# Designing an antibody Fv against a DUF4290 domain-containing protein

Target sequence: MSYDRDILDRKVGRNAQLFAQAIARLDTARARFPYLRILVCLIEKAHPEWTRPEPRPRRVARLAEKMSGGALCPEEVAAVAQARDDERSPRSNGQKVKR

Starting Fv, with each chain numbered sequentially: VH: QVQLPESGPRLVKPSETLSLTCSVSGESIESGAEYYTWIRQHPGKGLEWIGNIFVWGTPQYSPSLKTRLTISIDTSKNQFYLRLNSATAADTAVYYCARLGYNIYKKKRRRGGFDVWGQGTTVTVSS VL: DIVMTQSPLSLPVTPGEPASISCRSSQSLAWSDDTHVLDWYLQKPGQSPQLLIYLASNRASGVPDRFSGSGSGTYFTLKISRVEAEDVGVYYCMQRLQLPYTFGQGTKVEIK

Predicted structure:
Amino acid sequence: MSYDRDILDRKVGRNAQLFAQAIARLDTARARFPYLRILVCLIEKAHPEWTRPEPRPRRVARLAEKMSGGALCPEEVAAVAQARDDERSPRSNGQKVKR
Amino acid sequence: QVQLPESGPRLVKPSETLSLTCSVSGESIESGAEYYTWIRQHPGKGLEWIGNIFVWGTPQYSPSLKTRLTISIDTSKNQFYLRLNSATAADTAVYYCARLGYNIYKKKRRRGGFDVWGQGTTVTVSS
Amino acid sequence: DIVMTQSPLSLPVTPGEPASISCRSSQSLAWSDDTHVLDWYLQKPGQSPQLLIYLASNRASGVPDRFSGSGSGTYFTLKISRVEAEDVGVYYCMQRLQLPYTFGQGTKVEIK
Repeated sequence: MSYDRDILDRKVGRNAQLFAQAIARLDTARARFPYLRILVCLIEKAHPEWTRPEPRPRRVARLAEKMSGGALCPEEVAAVAQARDDERSPRSNGQKVKR
Repeated sequence: QVQLPESGPRLVKPSETLSLTCSVSGESIESGAEYYTWIRQHPGKGLEWIGNIFVWGTPQYSPSLKTRLTISIDTSKNQFYLRLNSATAADTAVYYCARLGYNIYKKKRRRGGFDVWGQGTTVTVSS
Repeated sequence: DIVMTQSPLSLPVTPGEPASISCRSSQSLAWSDDTHVLDWYLQKPGQSPQLLIYLASNRASGVPDRFSGSGSGTYFTLKISRVEAEDVGVYYCMQRLQLPYTFGQGTKVEIK
């Protein structure tokens, strides 16, 4: 099956790659946002070695761009990844930290 | 066609809040470029990035201003805002709003730099 | 923070002659082998900045083809093949590979 040969990152797998492509078909950033949060989470969990915030959002964005065939904007993905990092850090205006 | 006029008080007293509005015309914030930015320029100096906001409302801030800075968006008014608390004379500058444009580059979605700028508004912080 | 260093800071020019401005970053600006997240802006006297070049080498809409950008990694160049009087102003490079976005100091281009 051609999908197995087209897997760009075996740690995230085929389903995450198809999900990235589906997200890219949504017309607005507002529509993409909740699904990008899920995609970023999947990529981060598949790559626990990516532990530093500054390099991790960039690396996540680069992989998401590749998995979507360039249809996802890497700056948008990086912003979502950074927002998730900020939510987990008390130093990022800790009043907004969610459990 | 897209325009980003800045507005707000031009004179701010020290310790008070500097508040500016960017009104977006010629596109909808919700369906247009989606990324809007504040940049400032001190008298006789270069450009300094202040922060971004995305259409889903999550701002990004310059670390040097982060503790005093709030950027927000109101999609129903097609506006985004700058609030800088505890103003000092060091905050005297021309303030620009700008759009981080959306481009198709080699058949990929990419941001292509700040392709639209407001005319700028001078804010003076003094007694 | 990525530091952007422009050279020269002042560039007197004669109309009709070529001009070149360099920009060096403290870290590589490569997103990929063929993509570098470096933009160039011109601020004409009394005006807002305007985008000239994005992603190192792509001219923005309406920018004359006498402007060209090149470079990779940490070193980038803006060239004007034949300077015109309307090209005076301050030129800035900017990186947006990572936050915070940072500008070079500016290069003031003026007629001799």

All structures and binding outcomes here come from prediction, not measurement.

## 1. Heavy-chain p.Phe54Arg / light-chain p.Trp31Arg

After these mutations, is the Fv predicted to bind more or less avidly?

Result: Far less avidly, so the starting Fv remains the working design. Heavy-chain Phe54, in CDR-H2, packs against target Ala79. Light-chain Trp31, in CDR-L1, lies against target Arg58, Ala61, Arg62 and Pro74, and hydrogen-bonds to Arg62 and Glu65. With both rings replaced, no reliable binding arrangement emerges. Added positive charge beside target arginines may hurt, but neither mutation can be blamed individually.

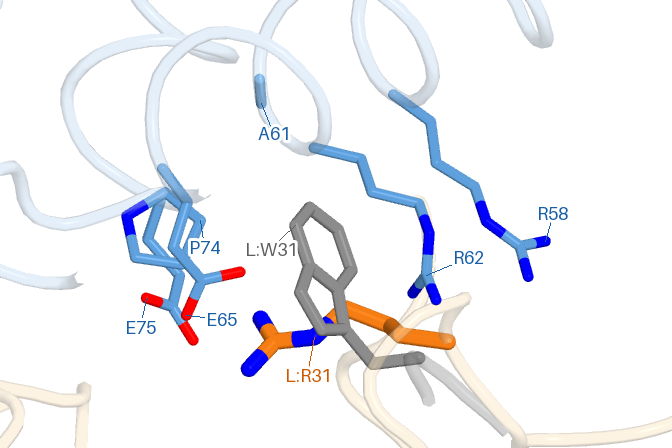
Light-chain p.Trp31Arg is overlaid on the earlier pose near target Arg58, Arg62, Glu65 and Pro74, with the old side chain gray, the new one orange and target residues blue. Throughout, dashed lines are the polar contacts of just the one model drawn; only those that persist from model to model count as bonds in the text.

## 2. Light-chain p.Ser32Ile

Can this variant out-bind the working design in the prediction?

Result: No, it falls far short and is set aside. This CDR-L1 serine only grazes target Arg62, yet with isoleucine the Fv cannot be placed with confidence. So little contact does not explain the loss; perhaps the branched side chain disturbs the loop carrying Trp31.

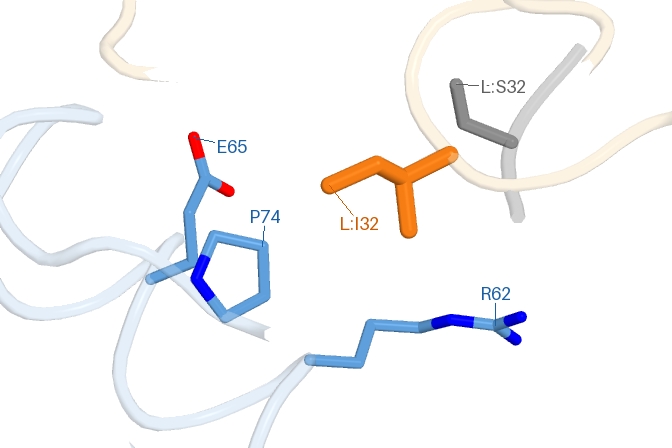
Light-chain p.Ser32Ile is shown with target Arg62, Glu65 and Pro74.

## 3. Heavy-chain p.Glu34Pro

Does this mutation weaken or strengthen the modelled association?

Result: It strengthens it, and this becomes the working design. In CDR-H1, Glu34 forms a salt bridge with target Arg32 and a hydrogen bond to the Ala29 backbone. Proline instead packs against target Cys73. The Fv shifts, bringing heavy-chain Tyr35 and Phe54 onto target Glu75 and Trp56 onto Glu76, while CDR-H3 loses contacts with Gly70 and Cys73. The new packing, perhaps helped by a stiffer loop, seems to outweigh the losses.

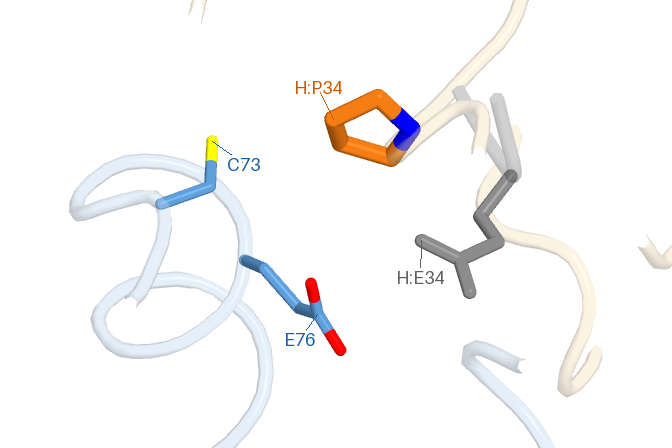
Heavy-chain p.Glu34Pro is shown with target Cys73 and Glu76, the old binder overlaid on the new pose.

## 4. Heavy-chain p.Arg109Gly/p.Arg110Leu

Do these mutations improve the predicted affinity?

Result: No, it holds about steady, and the working design stays. In CDR-H3, Arg109 pairs with target Asp27 and hydrogen-bonds to the Leu26 backbone, but sits near the like-charged Arg32. Arg110 bonds to the target's Gly69 backbone. After a shift, Gly109 bonds backbone to backbone with target Gly70, Leu110 merely brushes Glu75, and heavy-chain Tyr102 leaves Cys73. The new bond and reduced repulsion may offset the lost contacts.

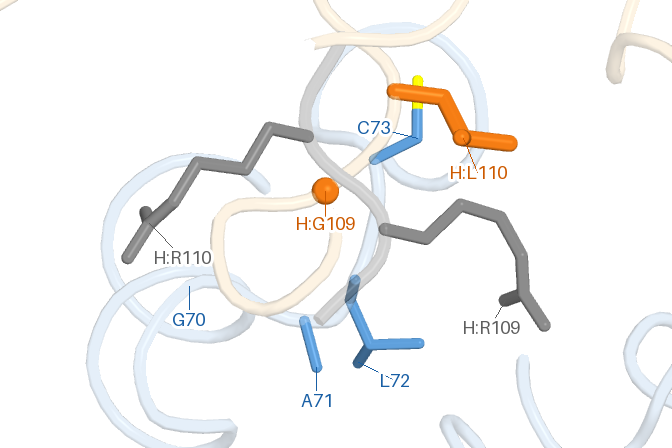
Heavy-chain p.Arg109Gly/p.Arg110Leu is shown with target Gly70, Ala71, Leu72 and Cys73, the old binder overlaid on the new pose.

## 5. Heavy-chain p.Ser31Leu / light-chain p.Tyr101Ser

How would you characterise the effect on predicted binding?

Result: Neutral, and neither mutation is kept. In CDR-H1, leucine packs against target Asp27 and Thr28, where serine only skims Thr28. In CDR-L3, the tyrosine's faint contact with target Glu75 disappears. Heavy-chain Arg109 also loses its bond to target Leu26. These changes may cancel, or may each matter little.

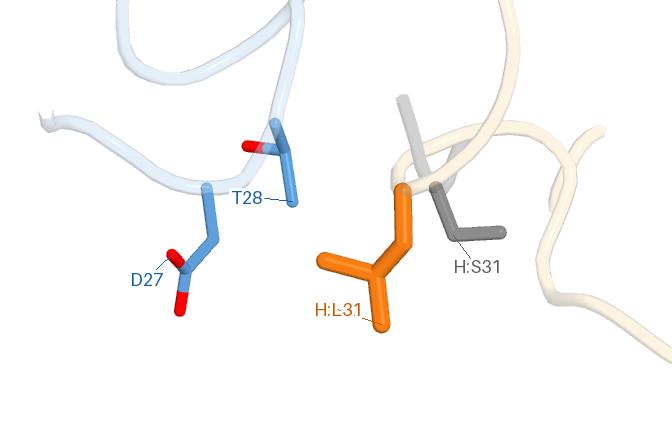
Heavy-chain p.Ser31Leu is shown with target Asp27 and Thr28.

## 6. Heavy-chain p.Phe54Pro

Is binding expected to be more or less avid after this mutation?

Result: Less avid, so Phe54 stays. Its ring covers target Glu75, Glu76 and Ala79, whereas proline makes no lasting contact. Heavy-chain Leu100 reaches target Glu75, but heavy-chain Thr75 and Arg109 lose their bonds to target Arg30 and Asp27, respectively. This helical surface probably needs a larger side chain to cover it.

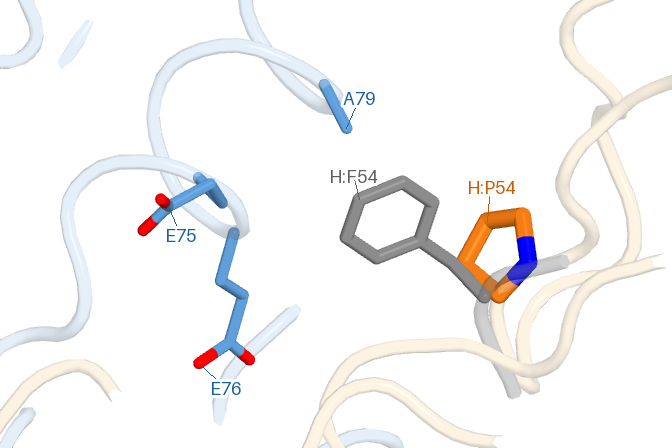
Heavy-chain p.Phe54Pro is shown with target Glu75, Glu76 and Ala79.

## 7. Heavy-chain p.Phe54Trp

Is this variant predicted to out-bind the working design?

Result: Yes, and it takes over as the working design. The Fv shifts, and the larger ring trades target Glu75 and Glu76 for Phe33 and Val80 while keeping Ala79. Heavy-chain Tyr35 moves from target Glu75 to Ala79, Trp56 meets Arg30, and Glu30 swaps packing on Arg30 for a backbone hydrogen bond; Pro34 leaves Cys73. Tryptophan's broad face plausibly buries more nonpolar surface.

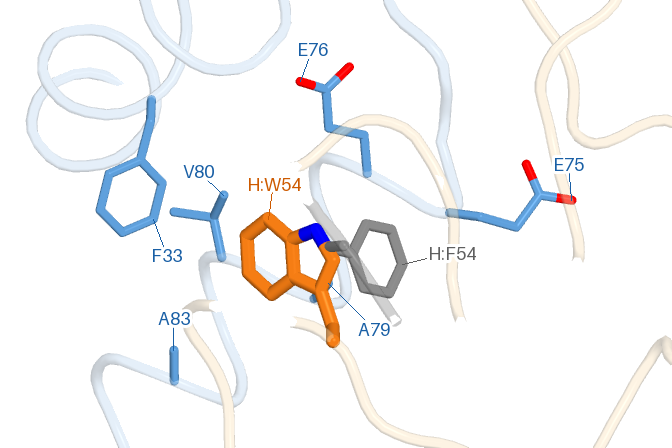
Heavy-chain p.Phe54Trp is shown with target Phe33, Glu75, Glu76, Ala79 and Val80.

## 8. Heavy-chain p.Arg110Trp

Is the computed association weaker or stronger with this mutation?

Result: Weaker, and the mutation is dropped. In the current pose, Arg110 packs against target Pro74 and forms a salt bridge with Glu75. Tryptophan hardly reaches Cys73. Heavy-chain Tyr102 gains a hydrogen bond to target Arg32, but Glu30 and Arg109 lose backbone bonds to target Arg30 and Gly70. Losing the charge pair may matter here, although leucine was tolerated alongside p.Arg109Gly in an earlier pose that lacked it.

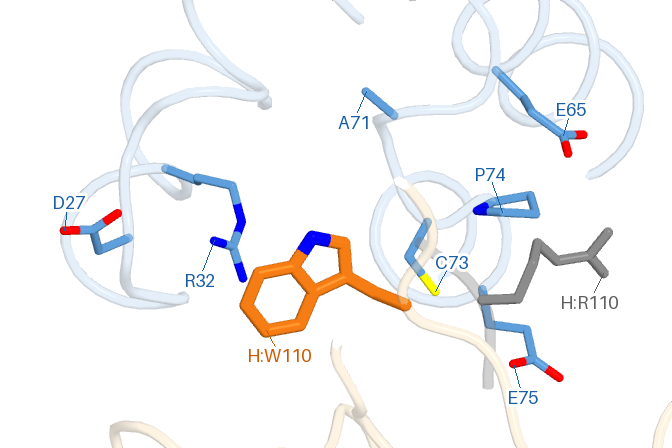
Heavy-chain p.Arg110Trp is shown with target Glu65, Cys73, Pro74 and Glu75.

## 9. Heavy-chain p.Trp56Met/p.Thr58Tyr

Could you tell me whether these mutations raise the predicted affinity?

Result: No, it drops, and both are discarded. In CDR-H2, methionine keeps tryptophan's contacts with target Ala29, Arg30 and Phe33. Thr58 packs against and hydrogen-bonds to target Asp86; tyrosine instead reaches Ala83 and bonds to Glu87. As the Fv moves, heavy-chain Arg109 loses its backbone bond to target Gly70. Either mutation could be responsible.

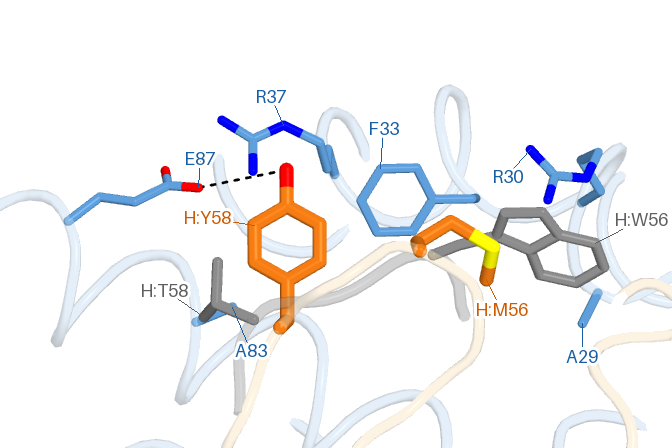
Heavy-chain p.Trp56Met/p.Thr58Tyr is shown with target Ala29, Arg30, Phe33, Ala83 and Glu87, the old binder overlaid on the new pose.

## 10. Heavy-chain p.Thr58Ile

What effect does this mutation have on modelled binding?

Result: An unfavourable one, so Thr58 stays. Isoleucine has no hydroxyl to offer target Asp86 and packs against Phe33 and Ala83 instead. Heavy-chain Trp54 leaves target Phe33 for Glu76, Trp56 gains Glu76 and Val80, and Glu30 and Tyr35 lose contacts. Together with the tyrosine variant, this suggests that a small polar residue fits best.

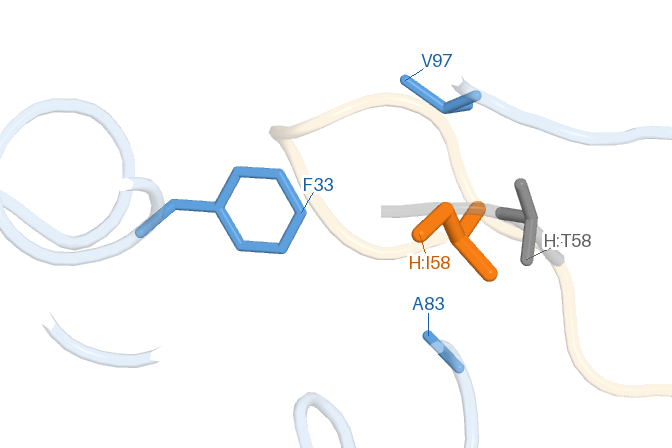
Heavy-chain p.Thr58Ile is shown with target Phe33 and Ala83, the old binder overlaid on the new pose.

## 11. Heavy-chain p.Glu30Gly

Does the Fv bind more or less avidly in the model after this mutation?

Result: Less avidly, it seems, and the working design is unchanged. Glu30, in CDR-H1, makes a backbone hydrogen bond with target Arg30, while glycine only skirts Thr28, Ala29 and Arg30. Heavy-chain Trp54 slides from target Phe33 and Val80 to Glu75 and Glu76. Glycine may loosen the loop, and it removes a negative charge near a target arginine.

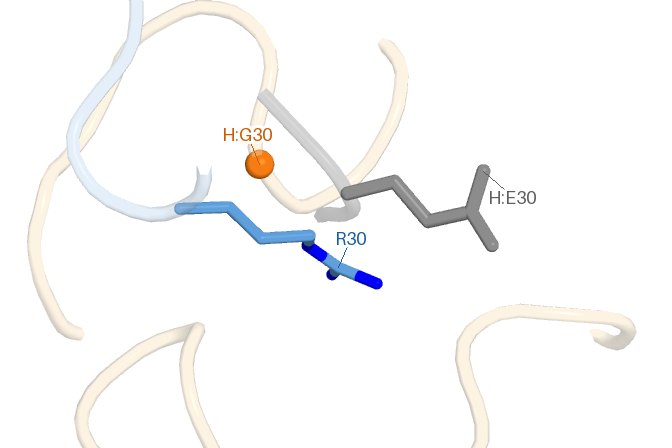
Heavy-chain p.Glu30Gly is shown with target Arg30, the old binder overlaid on the new pose.

## 12. Heavy-chain p.Lys108Arg

Can this variant beat the working design's predicted binding?

Result: No, it roughly ties, and lysine is retained. Both long, positive side chains pack from CDR-H3 against target Gly70. Arginine finds no additional partner, which probably explains the tie.

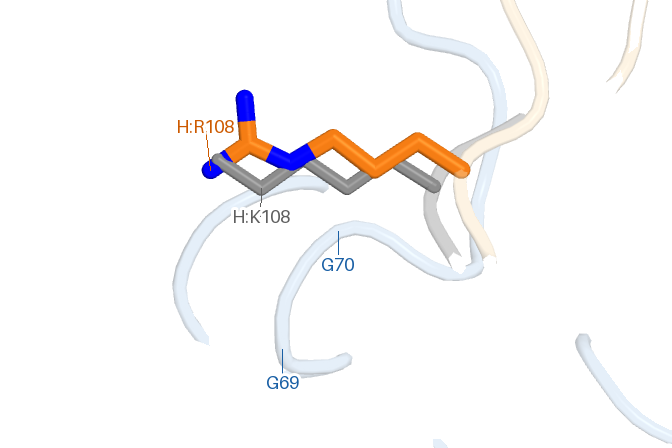
Heavy-chain p.Lys108Arg is shown with target Gly69 and Gly70.

## 13. Light-chain p.Trp31Tyr

Is this mutation expected to weaken or strengthen the association?

Result: To weaken it, so Trp31 stays. Tyrosine keeps the hydrogen bond to target Glu65 and the packing on Pro74, but gives up Arg58, Ala61 and Arg62. Heavy-chain Arg109 also loses hold of target Gly70, Ala71 and Cys73. The smaller ring apparently cannot span this patch, consistent with the loss in the earlier design that had arginine here.

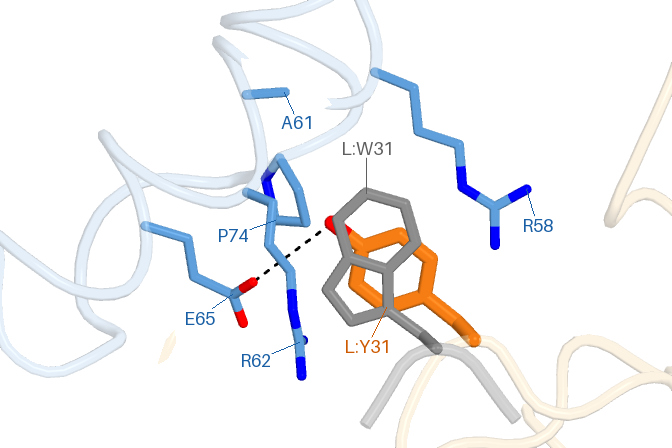
Light-chain p.Trp31Tyr is shown with target Arg58, Ala61, Arg62, Glu65 and Pro74.

## 14. Heavy-chain p.Ser31Arg

Does the computed affinity improve with this mutation?

Result: No, it falls, and serine is kept. Serine lightly touches target Ala29 and Arg30, whereas arginine packs against Thr28. The Fv shifts: heavy-chain Val55 and Trp56 gain packing, but Glu30, Tyr35 and Trp54 lose contacts. Since leucine was tolerated in an earlier pair of mutations, positive charge near target Arg30 may be more troublesome than bulk.

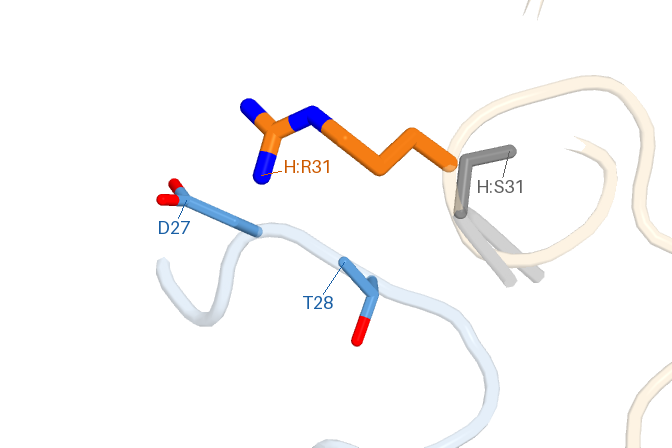
Heavy-chain p.Ser31Arg is shown with target Asp27 and Thr28, the old binder overlaid on the new pose.

## 15. Heavy-chain p.Tyr35Thr/p.Val55Thr

How do these mutations affect predicted binding?

Result: Favourably, and both are carried forward. In CDR-H1, Thr35 gives up tyrosine's packing on target Ala79. In CDR-H2, Thr55 grazes target Ala29 and Arg30, where valine has no stable contact. Heavy-chain Trp54 moves from target Phe33 and Val80 to Glu75 and Glu76, Trp56 gains Glu76, and Glu30 loses its backbone bond. Similar shifts accompany weaker designs, so the contacts do not explain the gain, and neither mutation can be credited alone.

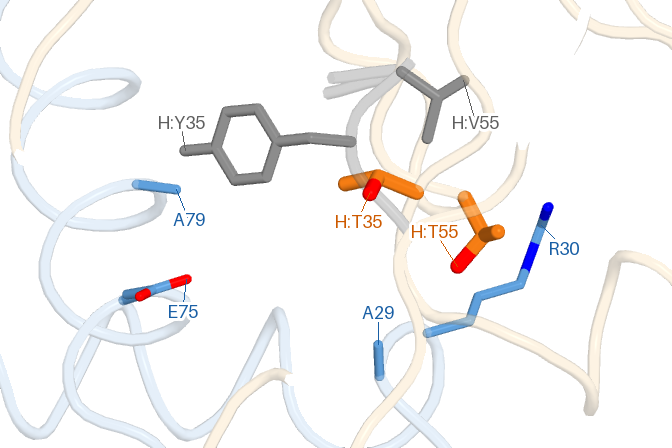
Heavy-chain p.Tyr35Thr/p.Val55Thr is shown with target Ala29, Arg30, Glu75 and Ala79.

## What does this target want from a binder?

The best design carries heavy-chain p.Glu34Pro/p.Tyr35Thr/p.Phe54Trp/p.Val55Thr. It has a confidently modelled interface and is predicted to bind far better than the starting Fv.

Final sequence: VH: QVQLPESGPRLVKPSETLSLTCSVSGESIESGAPTYTWIRQHPGKGLEWIGNIWTWGTPQYSPSLKTRLTISIDTSKNQFYLRLNSATAADTAVYYCARLGYNIYKKKRRRGGFDVWGQGTTVTVSS VL: DIVMTQSPLSLPVTPGEPASISCRSSQSLAWSDDTHVLDWYLQKPGQSPQLLIYLASNRASGVPDRFSGSGSGTYFTLKISRVEAEDVGVYYCMQRLQLPYTFGQGTKVEIK

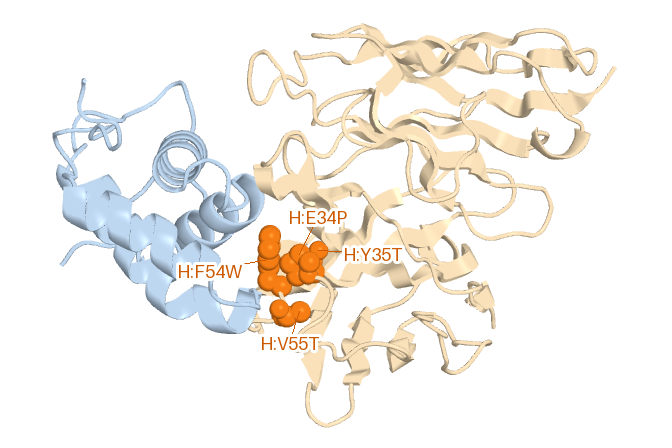
The final complex shows the target in pale blue and the binder in pale orange, with side chains that differ from the start as orange spheres.

The predictions favor broad aromatic side chains against the target's helices. Heavy-chain Trp54 covers target Glu75, Glu76 and Ala79, while Trp56 also reaches Ala29, Phe33 and Val80. Light-chain Trp31 spans target Arg58, Ala61, Arg62 and Pro74.

Positive side chains meet the target's acids: heavy-chain Arg110 pairs with Glu65, and heavy-chain Arg111 and light-chain Arg96 with Glu75. Heavy-chain Arg109 holds the target's Gly70 to Cys73 loop, partly through its backbone, and Tyr102 hydrogen-bonds to target Arg32 and Glu76. Around this core, the predictions favor heavy-chain Pro34 and the Thr35/Thr55 pair, and accept lysine or arginine at 108.

They disfavor smaller rings at heavy-chain 54 or light-chain 31, and isoleucine at light-chain 32. In the heavy chain, they also argue against glycine at 30, arginine at 31, larger residues at 58 and tryptophan at 110.